# A nanobody against S100-A15A, substitution by substitution

The target is gorilla protein S100-A15A: MTDTPVEESLFQIIHCFHQYAARQGDMETLSLQELQALLMDNMPRFMDSLGQKEPYYVTELFQATDKNRDNQICFDEFLYILGKLVKDYHLQYHRQLCARYCAQHSLY

The starting nanobody, numbered sequentially along its chain, is: EVQLVESGGGLVQPGRSLTLSCAASGFTVEENWVGWYRQAPGKQRELVAAILREFISYADSVKGRFTISRDNAKNSIYLQMNSLRPEDTALYYCAAVILPSMRSYWGQGTQVTVSS

Backbone model:
């Protein structure tokens, strides 16, 4: 059975999570430090784009998702963080596109 | 019902090679995250190598010396350890994360001792 490109991407995300979660012996959760390393090593463009405007973005998002306050997040919480990161990156592009459209139409 | 059984550990001289084996049952190594951990006395357990699908990763300390491989027909994974150093002395564990549940399982470990 051959994975689709989307399926391969999802498996790569799963692999990446466990690669970093396992550094301190617990394969099922990430610390803030492990999450930061994961994002900087694997998503530097997203981090550069978002971090220049919100320097505590990841730390605040981690703290908001670490509901039991044990400095660990599970895979579900990691997926939420990734979704938020992708959404905020996409919304930056969308807002830029809307600004260009509004500027072009204001000339009319 | 999930079992991971390591073998192949032993006492070896520095610079030599050793191959660890892990036989899995109750799940397929082809479909799941599997890897090798090690724990030296007085230290925390650390990831050595892992494989999921075509994605392979290694700890920096073993890159270029160790190779993880998978034999789907035997439902087993292997760790080829070359150029062994005294710092590689540890109890080596096979581990798996079963998808989609994300449940983790550990073998009982096999001892590798690198000493002159």
């Amino acid at each position: 059975m051959t994975d689709t490109p989307v399926e391969e991407s999802l498996f790569q995300i799963i692999h990446c999570f466990h690669q970093y979660a396992a550094r301190q012996g617990d394969m099922e959760t990430l610390s803030l430090q492990e999450l930061q390393a994961l994002l900087m090593d694997n998503m530097p463009r997203f981090m550069d784009s978002l971090g220049q405007k919100e320097p505590y973005y990841v730390t605040e998002l981690f703290q908001a998702t670490d509901k039991n306050r044990d400095n660990q997040i599970c895979f579900d919480e990691f997926l939420y963080i990734l979704g938020k990161l992708v959404k905020d990156y996409h919304l930056q592009y969308h807002r830029q596109l809307c600004a260009r459209y509004c500027a072009q139409h204001s000339l009319y | 019902e999930v079992q991971l059984v390591e073998s192949g550990g032993g006492l070896v001289q520095p610079g030599r090679s050793l191959t660890l084996s892990c036989a899995a049952s109750g799940f397929t190594v082809e479909e799941n995250w599997v890897g090798w951990y090690r724990q030296a006395p007085g230290k925390q357990r650390e990831l050595v190598a892992a494989i999921l699908r075509e994605f392979i990763s290694y700890a920096d300390s073993v890159k270029g010396r160790f190779t993880i491989s998978r034999d789907n027909a035997k439902n087993s994974i292997y760790l080829q350890m070359n150029s062994l150093r005294p710092e590689d002395t540890a109890l080596y564990y096979c581990a798996a994360v079963i998808l989609p549940s994300m449940r983790s399982y550990w073998g009982q470990g096999t001892q590798v001792t690198v000493s002159s």

All structures and effects on binding described here are computed, not measured.

## 1. F55M/A95W

The binder's F55, in CDR2, lies against target F11, Q12 and H15, while A95, in CDR3, touches target M27. The mutant is predicted to bind worse than the starting design and has no reliably placed complex. Losing an aromatic face at 55 or crowding the space around 95 could be responsible.

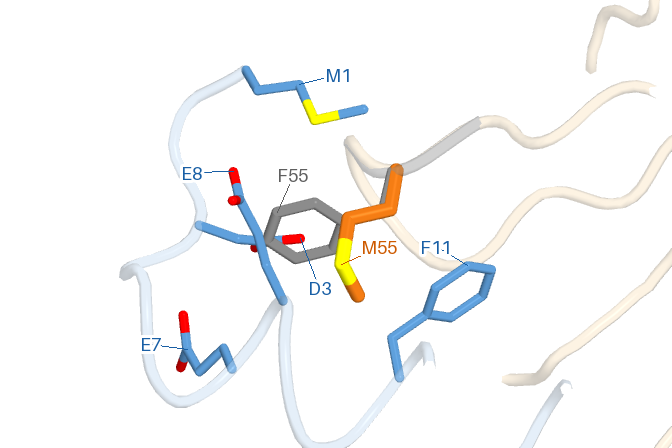
F55M near target D3, E8 and F11, with the old binder laid onto the new pose, the old side chain gray, the new one orange and target residues blue. The close-ups each come from a single predicted structure, whose polar contacts are dashed; the text follows the consensus of the predictions, so the two can differ.

## 2. F55L/M102W

Leucine replaces the binder ring that meets target F11, Q12 and H15, and tryptophan replaces CDR3 residue M102, which touches target I14 and F75. Predicted binding is essentially unchanged. L55 keeps the same partners and W102 adds target H18. Elsewhere, binder Q44 gains a hydrogen bond to target Q24, while binder W33 loses one to target H15, so gains and losses may cancel.

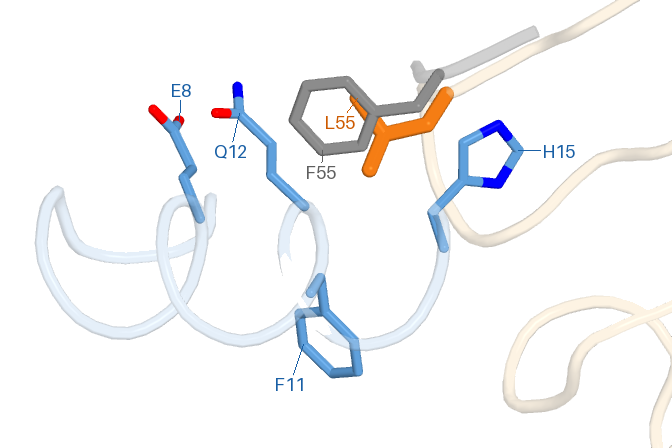
F55L beside target E8, F11, Q12 and H15.

## 3. R53K/S104G

In CDR2, R53 forms a salt bridge with target D3 and touches target F11. In CDR3, S104 rests against target M27 and E28, hydrogen bonding to the latter through both side chain and backbone. The mutant scores slightly above the starting design and becomes the best design so far.

Lysine preserves both of arginine's contacts, whereas glycine keeps only the backbone bond. The serine side chain thus appears dispensable, although the contacts do not explain the small gain.

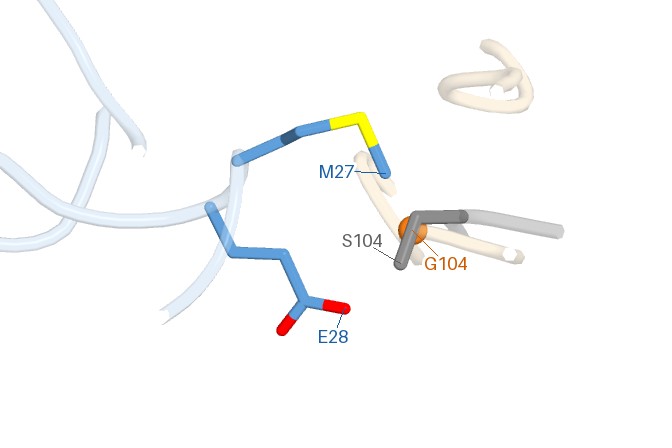
S104G beside target M27 and E28.

## 4. W33T/I98L/M102W

W33, in CDR1, hydrogen bonds to target H15 and lies against target H18. In CDR3, I98 has no lasting contact, and M102 now touches target I14, H18 and F75. Together the substitutions are predicted to impair binding severely. No dependable pose emerges, so the loss cannot be traced to a particular side chain.

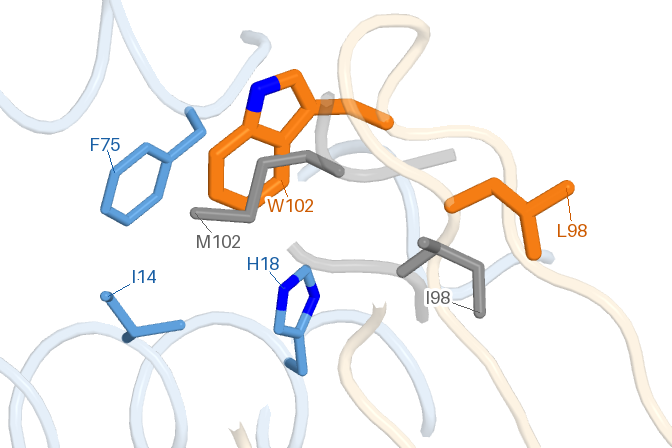
I98L/M102W with target I14, H18 and F75.

## 5. I56H/M102Y

CDR2 residue I56 only grazes target H15, while binder M102 sits among target I14, H18 and F75. This mutant scores below the best design so far, and its placement is uncertain. A tyrosine hydroxyl may suit the largely nonpolar patch poorly, or histidine may disturb CDR2.

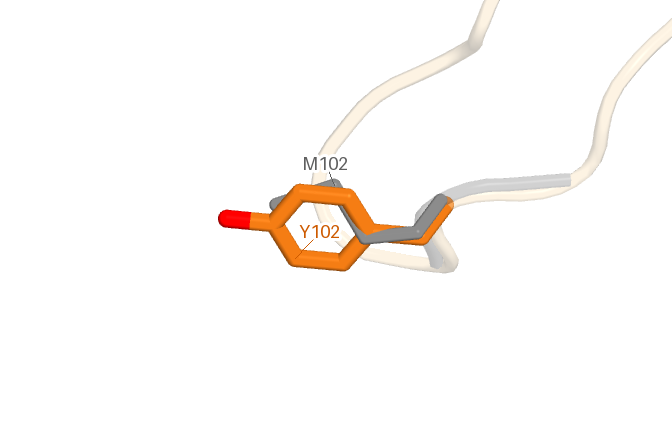
M102Y with the old binder laid onto the new pose and no target residue near enough to draw.

## 6. W33T/K53R/E54R

Binder W33 contacts target H15 and H18, and binder K53 pairs with target D3 beside F11. Its CDR2 neighbor E54 holds a negative charge close to the target's acidic D3 and E8. The mutant is predicted to bind better, and all three substitutions are carried forward.

T33 hydrogen bonds to target H18, R53 maintains the bridge to target D3, and R54 forms a new one with target E8. Exchanging repulsion for attraction is a plausible source of the gain, though the smaller residue at 33 may also contribute.

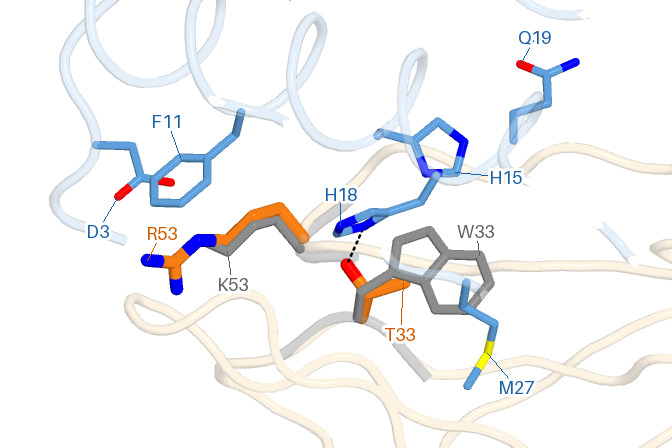
W33T/K53R with target D3, F11, H15 and H18.

## 7. F55E/M102F

Binder F55 now spans target E8, F11, Q12 and H15, and binder M102 meets target I14, H18 and F75. The pair is predicted to impair binding.

F102 retains methionine's partners. E55 gains a hydrogen bond to target Q12 but leaves target E8 and F11, and binder L99 also loses hold of target F11. A likely cost is uncovering that aromatic ring while bringing a carboxylate toward an acidic surface.

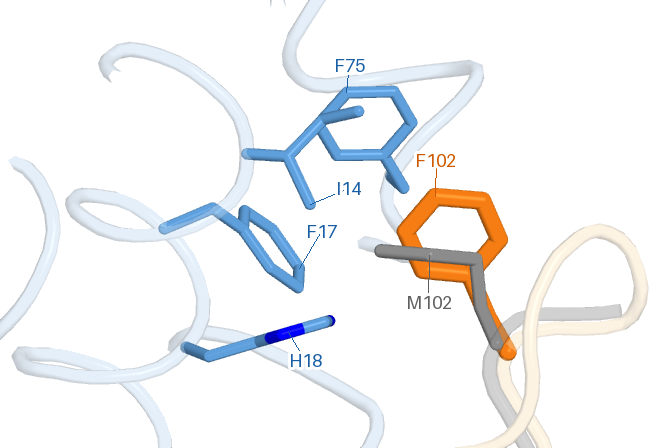
M102F among target I14, F17, H18 and F75.

## 8. T33W/I98L/G104S

In the binder, T33 hydrogen bonds to target H18, I98 has no steady partner, and the G104 backbone bonds to target E28. The result scores below the best design so far.

W33 and S104 recover their original contacts, but binder S57 loses a hydrogen bond to target Q19 and framework residue W106 leaves target G25. The larger side chains may gain local contacts at the expense of the fit elsewhere.

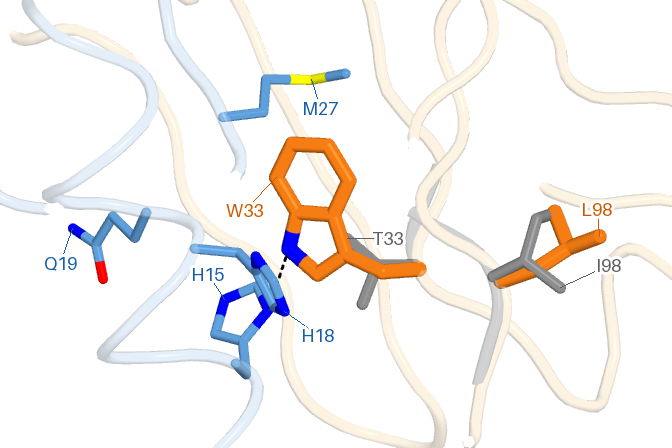
T33W/I98L with target H15, H18, Q19 and M27.

## 9. I98L/M102W

Both substitutions fall in CDR3, where I98 makes no persistent contact and M102 touches target I14, H18 and F75. The mutant scores level with the best design so far, which is retained. Tryptophan occupies the same patch, while binder S57 and L99 lose contacts.

This sequence differs from mutant 4 only in having R53 and R54, which suggests that these CDR2 residues help the interface accommodate changes elsewhere.

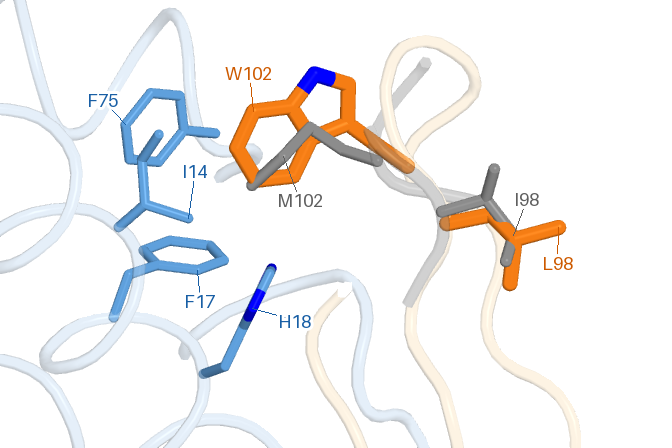
I98L/M102W with target I14, F17, H18 and F75.

## 10. E31L/M102W

E31, in CDR1, has no regular target partner, and binder M102 again starts against target I14, H18 and F75. Predicted binding hardly changes. W102 reaches target F17 and hydrogen bonds to the backbone of target E28, but binder T33 and S57 lose their bonds to target H18 and Q19, respectively. The larger ring seems to redistribute interactions without a net benefit.

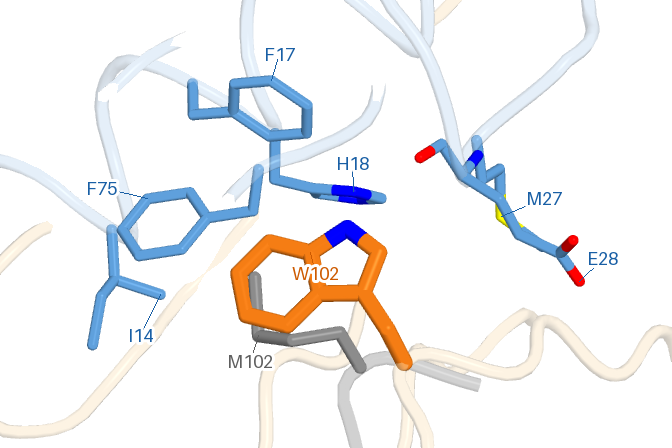
M102W among target I14, F17, H18, E28 and F75.

## 11. F55R/V97K

Binder F55 covers target E8, F11, Q12 and H15, while V97, in CDR3, nestles against target H18 and M27. The mutant is predicted to bind far worse, and no trustworthy complex is obtained. Both substitutions put a charge where a nonpolar side chain lay against the target, and the cost of stripping water from those charges probably goes unrepaid.

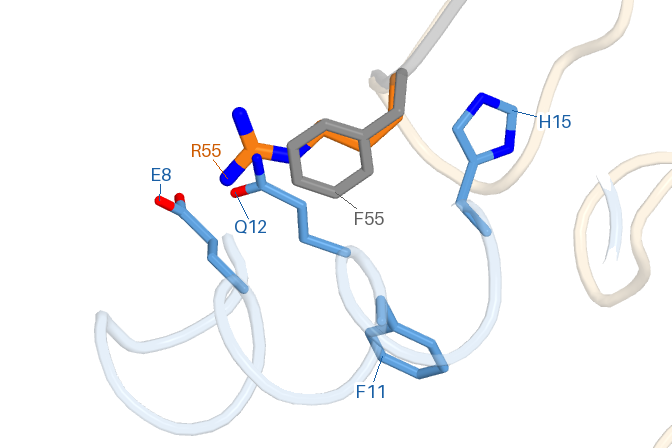
F55R beside target E8, F11, Q12 and H15.

## 12. R54Y/M102W/Y105I

Binder R54 bridges to target E8. In CDR3, M102 contacts target I14, H18 and F75, and Y105 merely brushes target M27. The mutant scores far below the best design so far, with no settled binding mode. Because W102 is tolerated in mutants 9 and 10, suspicion falls on tyrosine at 54, on altered support for CDR3 at 105, or on the combination.

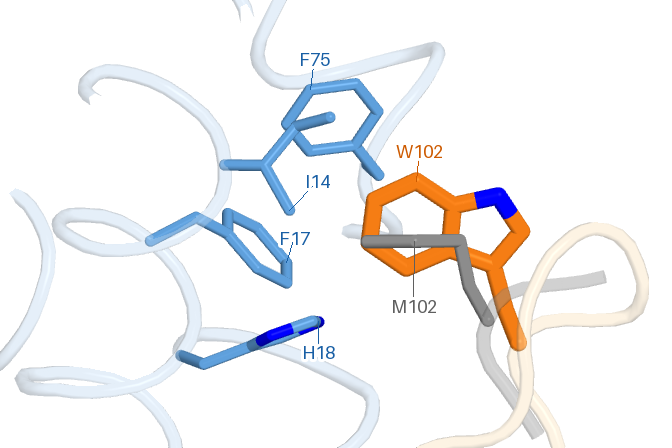
M102W with target I14, F17, H18 and F75.

## 13. T33W/S57T

Binder T33 hydrogen bonds to target H18, and S57, in CDR2, to target H15 and Q19. These substitutions are predicted to impair binding.

T57 preserves both bonds, and W33 bonds to target H15. However, framework residues L47 and W106 lose contact with target Q19 and G25, respectively. The parallel with mutant 8 suggests that tryptophan at 33 fits this design less well than threonine.

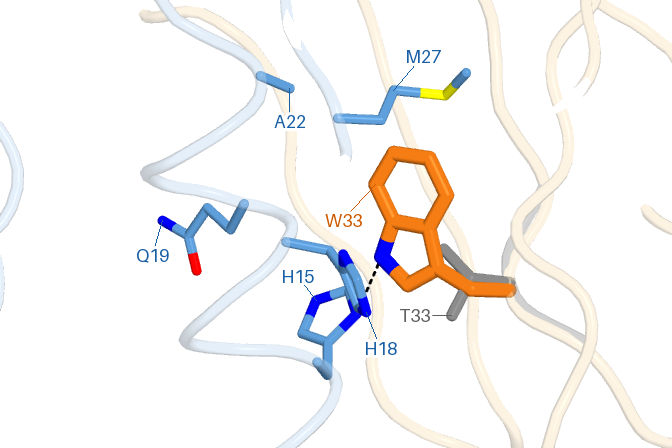
T33W beside target H15, H18, Q19, A22 and M27.

## 14. I56Q/V97N

Binder I56 makes glancing contact with target H15, and binder V97 lies against target H18 and M27. The effect on predicted binding is neutral.

Q56 remains peripheral. N97 hydrogen bonds to target H18 and the backbone of target M27, while binder T33 loses its bond to that histidine. An uncharged polar group seems acceptable at 97 when it finds partners.

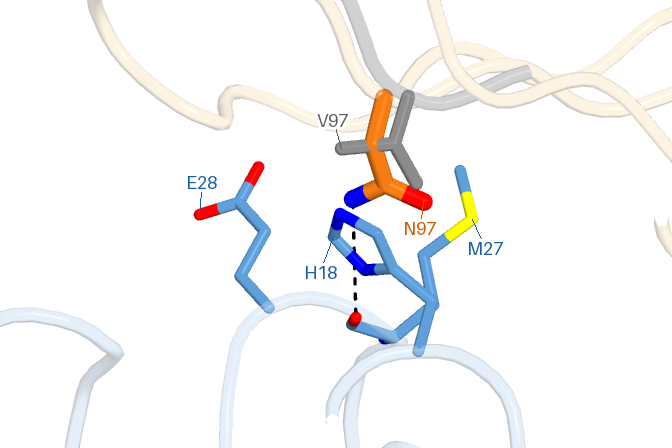
V97N beside target H18, M27 and E28.

## 15. A50L/S57T

In CDR2, A50 scarcely reaches target H15, while S57 hydrogen bonds to target H15 and Q19. The pair is predicted to improve binding, and this mutant becomes the best design so far.

L50 now lies against target H15, H18 and Q19, and T57 keeps serine's bonds. Leucine probably fills space that alanine leaves empty along the target helix, without displacing the neighboring polar contacts.

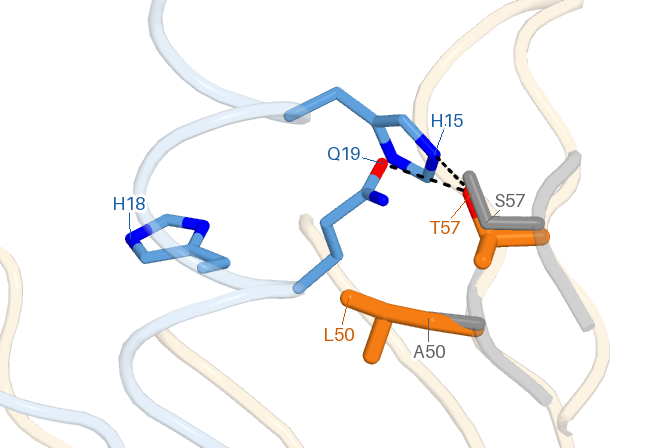
A50L/S57T with target H15, H18 and Q19.

## 16. A96M/L99T

In CDR3, A96 has only marginal contact with target M27, and L99 touches target F11. The mutant scores about the same as the best design so far. M96 remains marginal, and T99 has no steady partner. The leucine contact appears expendable, perhaps because CDR2 also covers target F11.

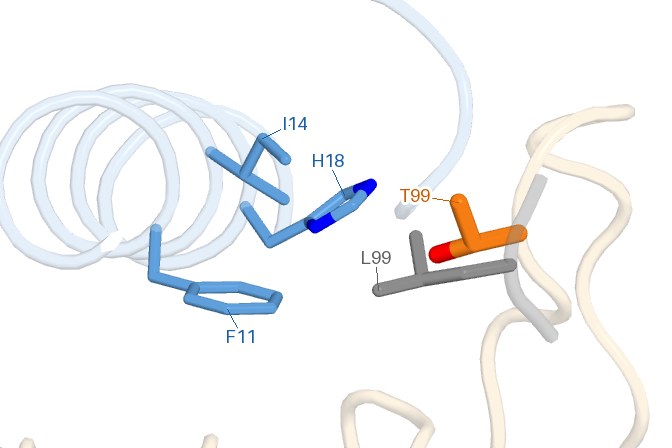
L99T near target F11, I14 and H18.

## 17. T57S/S101N

Binder T57 hydrogen bonds to target H15 and Q19, whereas S101, in CDR3, makes no lasting contact. Predicted binding holds steady. S57 forms the same bonds, and N101 finds no partner. Either hydroxyl side chain seems to serve at 57, which points to L50 as the likelier source of the gain in mutant 15.

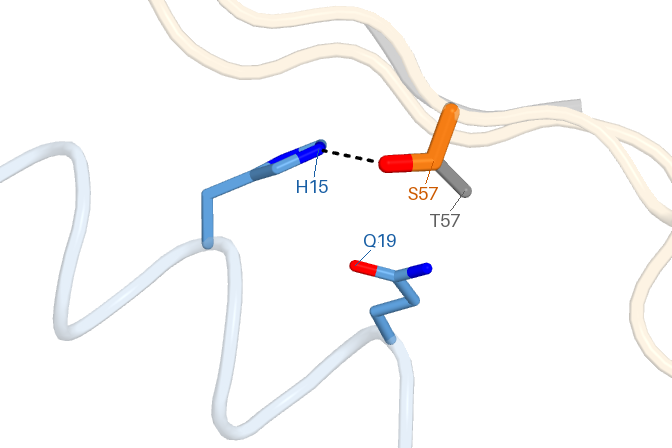
T57S beside target H15 and Q19.

## 18. R54I/V97L

Binder R54 forms a salt bridge with target E8, and binder V97 touches target H18 and M27. The mutant is predicted to bind about equally well and is not carried forward.

I54 rests against target E8 without pairing charges, L97 extends to target E28, and the framework gains contacts with target R23. These may offset the lost bridge, or avoiding a negative charge at 54 may matter more than supplying a positive one.

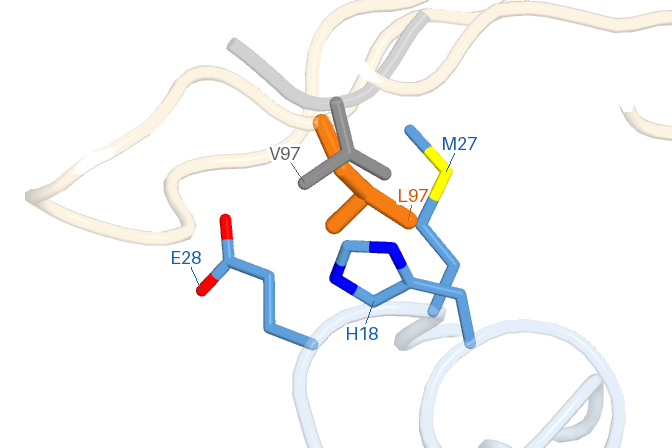
V97L beside target H18, M27 and E28.

## The final design and what the target favors

The best design overall is mutant 15: EVQLVESGGGLVQPGRSLTLSCAASGFTVEENTVGWYRQAPGKQRELVALILRRFITYADSVKGRFTISRDNAKNSIYLQMNSLRPEDTALYYCAAVILPSMRGYWGQGTQVTVSS

It carries W33T/A50L/E54R/S57T/S104G and is predicted to bind far better than the starting nanobody, with moderate confidence in the modelled interface.

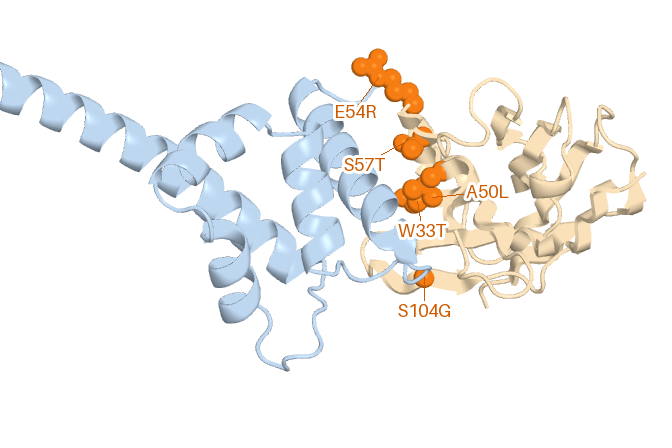
The whole final complex, with the target pale blue, the binder pale orange and side chains that differ from the start as orange spheres.

The predictions favor nonpolar cover along the target helix from F11 to Q19, supplied by binder L50, L52 and F55, with leucine also tolerated at 55. Beside these, they favor small hydrogen-bonding residues: threonine at 33 for target H18, and serine or threonine at 57 for target H15 and Q19. Target D3 is suited by arginine or lysine at binder position 53, and target E8 by arginine at 54, where isoleucine is also tolerated alongside V97L.

On the target's loop, M27 is covered by binder Y37, A95, V97 and W106, and target E8 appears to need only the backbone at binder position 104. Methionine at binder position 102 suffices for target I14 and F75, and no mutant with an aromatic residue there improves predicted binding.

The predictions disfavor a negative charge at binder position 54, either charge at 55, lysine at 97, and tryptophan at 33 or 95. Each of these cautions is inferred from substitutions made in combination.